# A minibinder against a bacterial HIT domain protein

The starting design is a 72-residue minibinder of helices and strands, modelled against a HIT domain-containing protein from unclassified Candidatus Eisenbacteria.

Target sequence: MARAGLAQLWAPWRMPYIRTGGRARGCLLCRVRRARSDRRDLVLARREHALLMLNRYPYTPGHLMVAVARHVGSFHALSADERADLLDLTAIAERALAAEYRPHGLNLGVNIGRVAGAGVEGHLHVHVVPRWNGDTNFMSTVARTRVLPEALGQTWTRLRGAVRGLTGPAAGRARTGARRVRRV

Starting design: MEYNVVILDPDGNVRREFTIDEEPNEDVADDIEDFAVLQFGLRGSEVNLVIHPDPEPFREAAEAVAEWLRSR

Predicted starting complex, target first:
Amino acid sequence: MARAGLAQLWAPWRMPYIRTGGRARGCLLCRVRRARSDRRDLVLARREHALLMLNRYPYTPGHLMVAVARHVGSFHALSADERADLLDLTAIAERALAAEYRPHGLNLGVNIGRVAGAGVEGHLHVHVVPRWNGDTNFMSTVARTRVLPEALGQTWTRLRGAVRGLTGPAAGRARTGARRVRRV
Amino acid sequence: MEYNVVILDPDGNVRREFTIDEEPNEDVADDIEDFAVLQFGLRGSEVNLVIHPDPEPFREAAEAVAEWLRSR
């Protein structure tokens, strides 16, 4: 037990919310996969073997995650079809972020195993994190800066639209007029 | 209203500090725990949270909880 400091934090206004130890709630990604609540769960796209979603607590604006549908913690355990869906949605995430946010770059990251931060038999997912020059301070500031719930709803709407444009009926067609030059 | 949040691991180390725009309750804490599990590989039972809207009481509480965790 902490010394008198905690007992003496009887402030005249508000006590802190403190929770030590969480609950056994199972895997979020498995729950999101089974759910059909894309807006609530911030899902942007679903494939047979993978899903693309926003991170609710992003490191930078537009932080996305691409999760394999099956609860499995490593690349070598994936089928070819699972790897294809995972990488295809990762590529879609890259294009959607480029279109909507124009980041200077992206970090892709995966945690595998307990040492790398994967908890109890992790559920494999790829973090897609937009980056801007000098964002080391920006990342620190953004991580401490409030991310509004309504801002996440707006982000979801923007990126859902971009993703739909990349996965819709026209997504695979050759683009002959896409290179039209425009004056500034 | 903006609330400061810190996630502490079982050793009292800060894993992340950020803000939210929601009054804390069990549902909010559950959401934060779910993402902490994904981001840091902690078990849900290993996630410790301190949340407070004001910086000084927040820091005092966070330090007190971290110290308590280290002394167990």
């Amino acid at each position: 037990m902490a010394r008198a400091g905690l007992a003496q934090l009887w402030a005249p206004w508000r006590m802190p919310y403190i929770r030590t130890g969480g609950r056994a709630r199972g895997c979020l990604l498995c729950r999101v996969r089974r759910a059909r609540s894309d807006r609530r769960d911030l899902v942007l796209a679903r494939r047979e073997h993978a899903l693309l979603m926003l991170n609710r607590y992003p490191y930078t604006p537009g932080h996305l995650m691409v999760a394999v549908a099956r609860h499995v913690g490593s690349f070598h355990a994936l089928s070819a079809d699972e790897r294809a869906d995972l990488l295809d949605l990762t590529a879609i995430a890259e294009r959607a972020l480029a279109a909507e946010y124009r980041p200077h770059g992206l970090n892709l990251g995966v945690n595998i195993g307990r040492v790398a931060g994967a908890g109890v038999e992790g559920h494999l997912h790829v973090h897609v994190v937009p980056r801007w020059n000098g964002d080391t301070n920006f990342m620190s500031t953004v991580a401490r800066t409030r991310v509004l719930p309504e801002a996440l709803g707006q982000t979801w709407t923007r990126l859902r639209g971009a993703v739909r444009g990349l996965t819709g009926p026209a997504a695979g067609r050759a683009r002959t007029g896409a290179r039209r030059v425009r004056r500034v | 209203m903006e609330y400061n949040v810190v996630i502490l691991d079982p050793d009292g180390n800060v894993r992340r500090e950020f803000t939210i725009d929601e009054e804390p309750n069990e549902d909010v804490a559950d959401d934060i725990e779910d993402f902490a599990v994904l981001q840091f590989g902690l078990r849900g039972s290993e996630v410790n949270l301190v949340i407070h809207p004001d910086p000084e009481p927040f820091r005092e509480a966070a330090e007190a909880v971290a110290e308590w965790l280290r002394s167990r």

The binder's first helix presents acidic side chains to target R19, R23, R25 and R31, then sets F35 and L38 against a patch that includes target L28, L29 and M65. Its second strand passes target Y57, while its third pairs with the backbone of target Y17 and R19. All structures here are predictions, and every effect on binding is judged by computation rather than measured.

## The first helix and its flanks

Trial 1 makes E26Y/F35L. Binder E26 hydrogen-bonds to target Y17 and forms a salt bridge with R19, while F35 rests against target L28, N55, R56, Y57 and M65. Predicted affinity falls sharply. The variant cannot be placed reliably, and either the lost charge or the lost ring could be responsible.

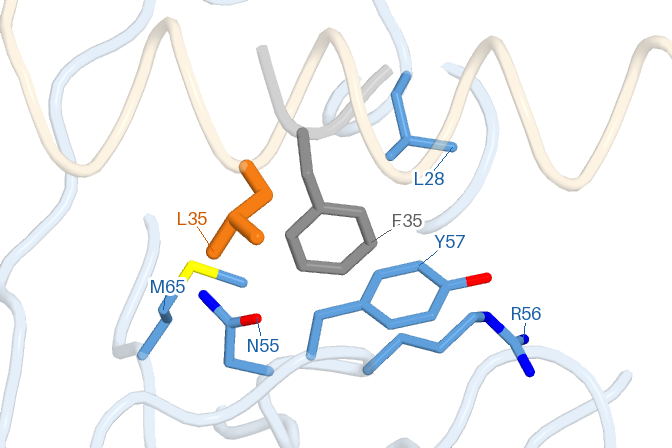
F35L beside target L28, N55, R56, Y57 and M65, with the old side chain gray, the new one orange and target residues blue. Here and below, any dashes link polar atoms that lie close in one sampled model; the text counts only contacts that most of the models share.

Trial 2, I20Y/D31V, alters two neighbors of target Y57: I20 lies against it and D31 grazes it. This is a much poorer predicted binder than the starting design. Its position is uncertain, so crowding by the larger tyrosine is only a conjecture.

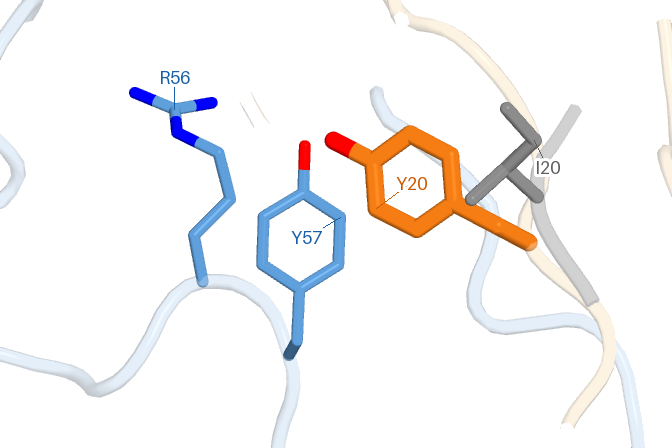
I20Y near target R56 and Y57, with the variant laid onto the earlier pose.

In trial 3, T19Y/P24E replaces a threonine that hydrogen-bonds to the backbone of target T145 and a proline that leans on target Y17. The pair is expected to reduce affinity greatly. No dependable complex emerges to show why.

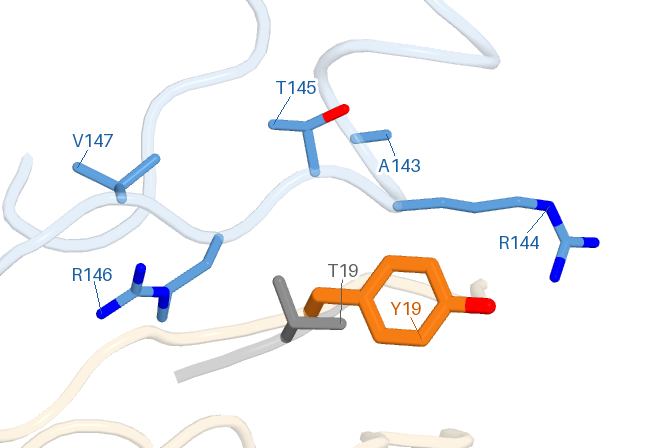
T19Y beside target residues A143 to V147, with the variant laid onto the earlier pose.

## The loops and strands

Trial 4 combines the same substitution beside target Y17 with one at G44, whose backbone hydrogen-bonds to that of target G22. With P24E/G44S, predicted affinity decreases. E24 finds no stable partner, S44 only brushes target G21 and G22, and binder N48 loses its bond to target G21. These losses seem to outweigh gains that include a salt bridge from binder D54 to target R14.

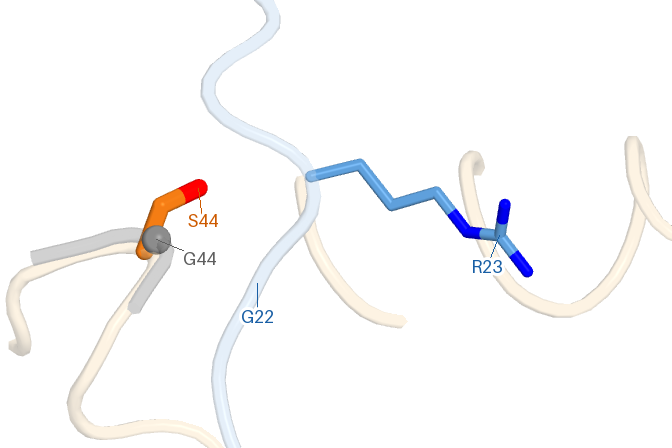
G44S beside target G22 and R23.

Trial 5 is R16E/H52I. Binder R16 hydrogen-bonds to the backbone of target Y57 and P58 and lies against Y57 and Y59; binder H52 contacts target W13 and P16 and bonds to the backbone of R14. Predicted affinity falls steeply. E16 pairs instead with target R146, which binder E2 gives up, and I52 retains only target P16. Neither new side chain can ordinarily donate a hydrogen bond to a backbone carbonyl, which may explain the loss.

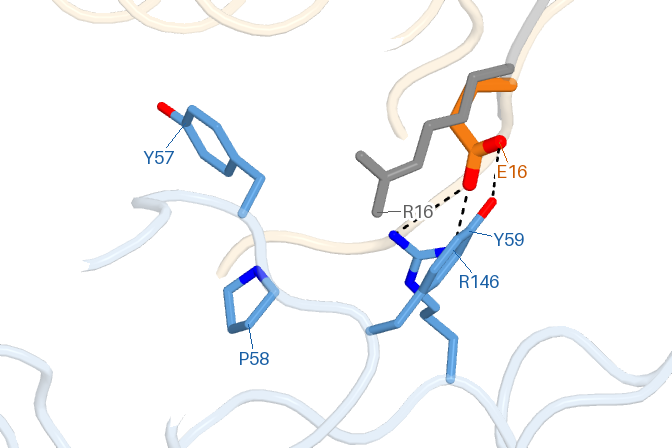
R16E with target Y57, P58, Y59 and R146.

## The arginine cluster and the adjoining patch

Trial 6, E26Q/N48K, changes the glutamate that engages target Y17 and R19, and an asparagine that touches target T20 and bonds to the backbone of G21. The result is a poorer predicted binder. Q26 merely rests on target R23, K48 bonds to the backbone of target T20, and binder E33 loses target G22 and R23. Removing an acid and adding a base probably suits this arginine-rich stretch badly.

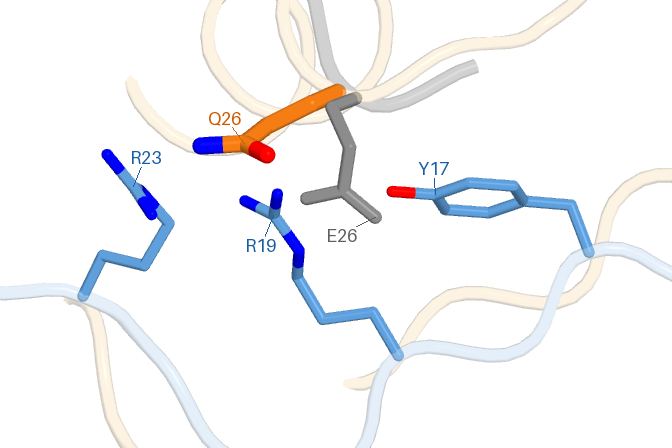
E26Q among target Y17, R19 and R23.

Trial 7 introduces E22L/D34S. Binder E22 sits against target P149, while D34 forms salt bridges with target R25 and R31 and touches L28. Predicted affinity decreases greatly, and the model offers no trustworthy placement. Serine's inability to form those salt bridges is a plausible cause, though E22L may contribute.

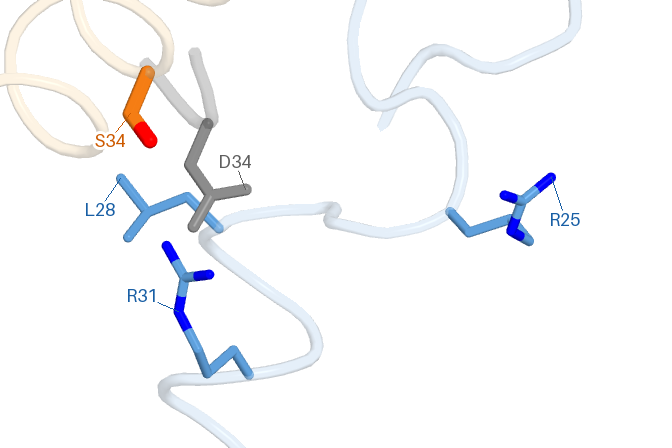
D34S beside target R25, L28 and R31.

Trial 8, T19A/F35Y, changes the threonine bonded to target T145 and the ring seated among target L28, Y57 and M65. Predicted affinity rises, making this the best design so far, and both substitutions are carried forward. A19 makes a backbone hydrogen bond with target V147, while Y35 keeps the phenylalanine's contacts and adds target M53. Fuller packing, the new backbone pairing, or both may account for the gain.

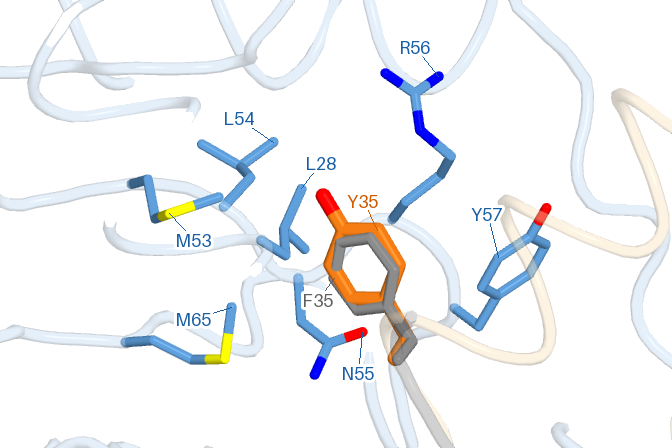
F35Y among target L28, M53, N55, R56, Y57 and M65.

Trial 9 applies E26S/D34E to this design, where E26 engages target Y17, R19 and R23, and D34 pairs with target R25 and R31. It is a far poorer predicted binder. E34 preserves its salt bridges, but S26 scarcely reaches its former partners, and binder P24 leaves target Y17. The contacts point toward the lost acid at position 26, without isolating it.

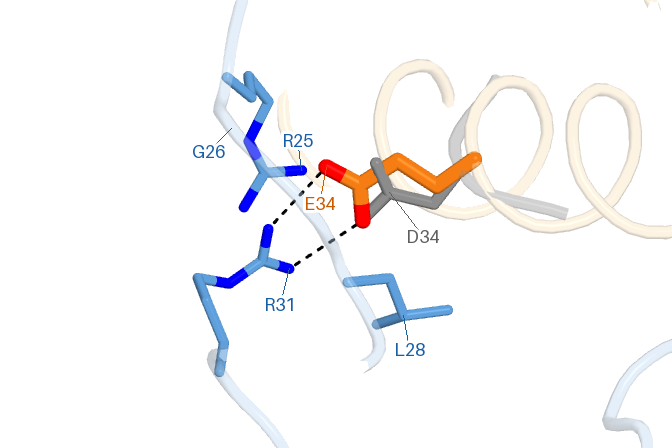
D34E with target R25, G26, L28 and R31.

## Around target R14 and Y17

Trial 10 makes E22F/P24R, where E22 now only skims target P149 and P24 rests on target Y17. These substitutions are expected to reduce affinity substantially. F22 has no lasting contact, R24 lies against target W13 instead, and binder D21 loses target R146 and L148. Replacing proline may disturb the loop, and the more positive charge may be unwelcome on this basic surface.

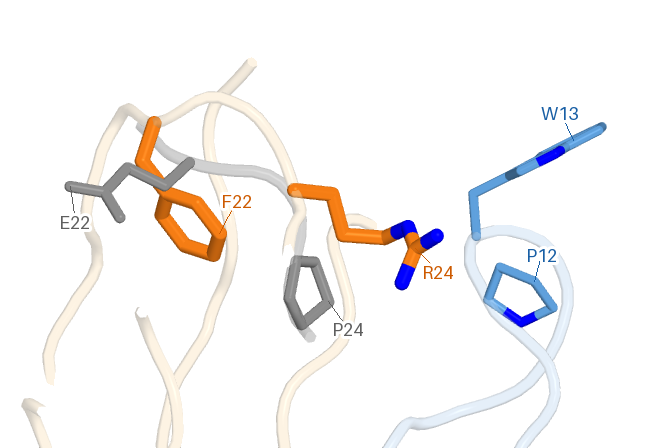
E22F/P24R near target P12 and W13, with the old binder laid onto the new pose.

Trial 11, P24V/H52Y, replaces that proline and the histidine that touches target R14 and P16 and bonds to the R14 backbone. Predicted affinity falls. V24 still meets target Y17, but Y52 keeps only target P16, and binder A29 loses its hold on target R19. The missing hydrogen bonds may cost more than new packing elsewhere returns.

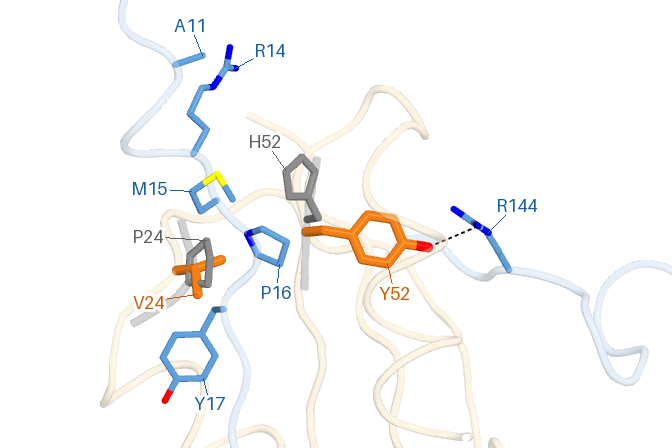
P24V/H52Y with target R14, M15, P16 and Y17.

In trial 12, M1E/F40L changes a methionine lying against target R14 and a phenylalanine lying against target Y59. The variant is a better predicted binder and becomes the best design so far, with both substitutions retained. E1 forms a salt bridge with target R14. L40 hardly reaches target Y59, but binder Q39 gains hydrogen bonds to target N55 and the Y57 backbone. Charge pairing and perhaps extra room for Q39 could each help, even though binder D21 loses its salt bridge to target R146.

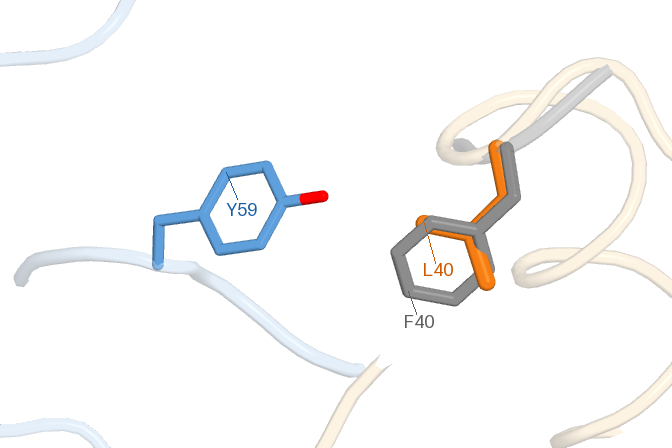
F40L beside target Y59.

## The acidic helix face and the target's Y57 loop

Trial 13 tests E33D/S45G. Binder E33 pairs with target R19, touches G22 and bonds to the R23 backbone; binder S45 lightly contacts target G21 and G22. Predicted affinity decreases sharply, with no reliable arrangement of the complex. Aspartate may be too short for this network, or glycine may loosen the loop.

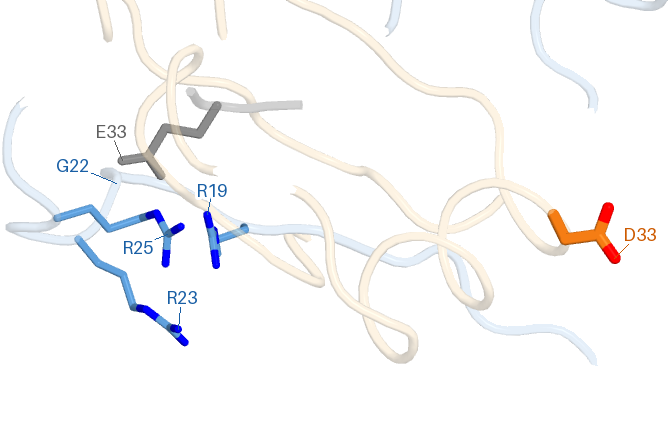
E33D near target R19, G22, R23 and R25, with the variant laid onto the earlier pose.

Trial 14, D34E/A64L, lengthens the acid facing target R25, L28 and R31 and enlarges a second-helix alanine that touches target L9. The combination is expected to reduce affinity. Both residues keep their partners, and only the contact of binder P53 with target R14 disappears, so the contacts explain little.

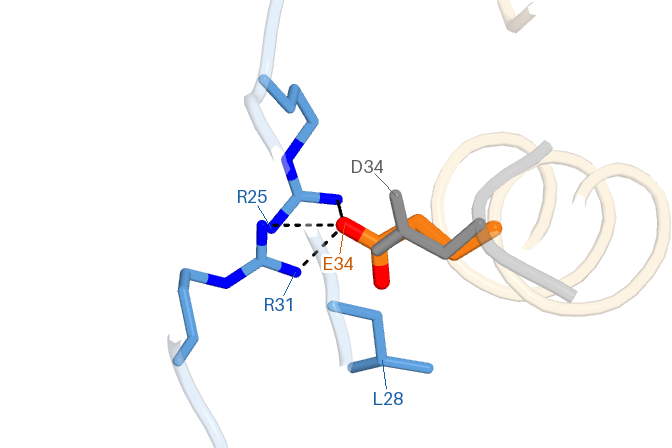
D34E beside target R25, L28 and R31.

Trial 15 is R16H/N25E. Binder R16 bonds to the backbone of target Y57 and P58 and rests on Y59, while N25 grazes target Y17. Predicted affinity falls markedly. Both replacements keep those contacts, although binder D31 loses target R56. That small difference does not readily explain so large an effect.

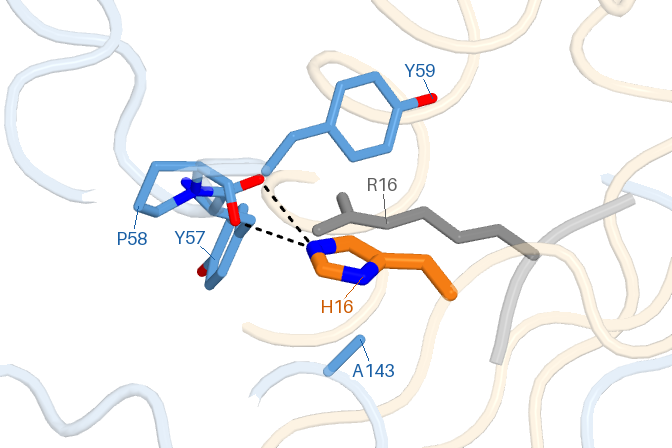
R16H with target Y57, P58, Y59 and A143.

## The interface as a whole

The best design overall comes from trial 12. It carries M1E/T19A/F35Y/F40L and is a better predicted binder than the start, with a confidently modelled interface.

Final design: EEYNVVILDPDGNVRREFAIDEEPNEDVADDIEDYAVLQLGLRGSEVNLVIHPDPEPFREAAEAVAEWLRSR

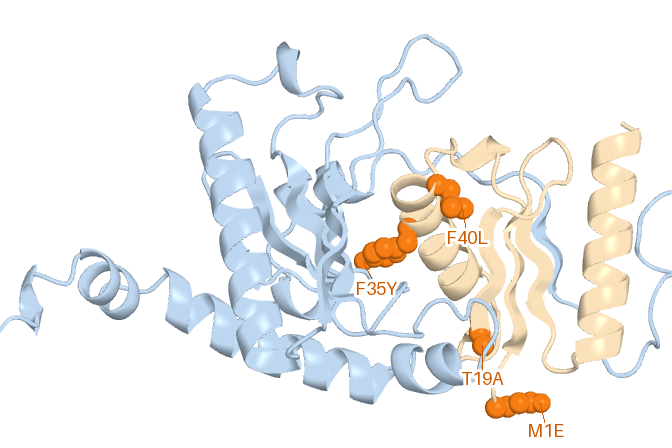
The final complex, with the target pale blue, the binder pale orange and side chains that differ from the start as orange spheres.

Because substitutions come in pairs, preferences at single positions remain inferences. The predictions favor an acidic helix face, with binder E26, D30, E33 and D34 meeting target R19, R23, R25 and R31, and an acid at position 1 for target R14. They favor an aromatic ring at binder position 35, with L38 packing nearby and Q39 supplying hydrogen bonds. Alanine at 19 and leucine at 40 fit this arrangement.

The predictions also favor keeping binder R16 and H52 as partners for the target backbone, I20 against target Y57, P24 against target Y17, and G44 beside target G22. They argue against neutralizing the helix acids, changing side-chain length at 33 or 34, replacing P24, or putting bulky aromatic residues at 19, 20 or 22.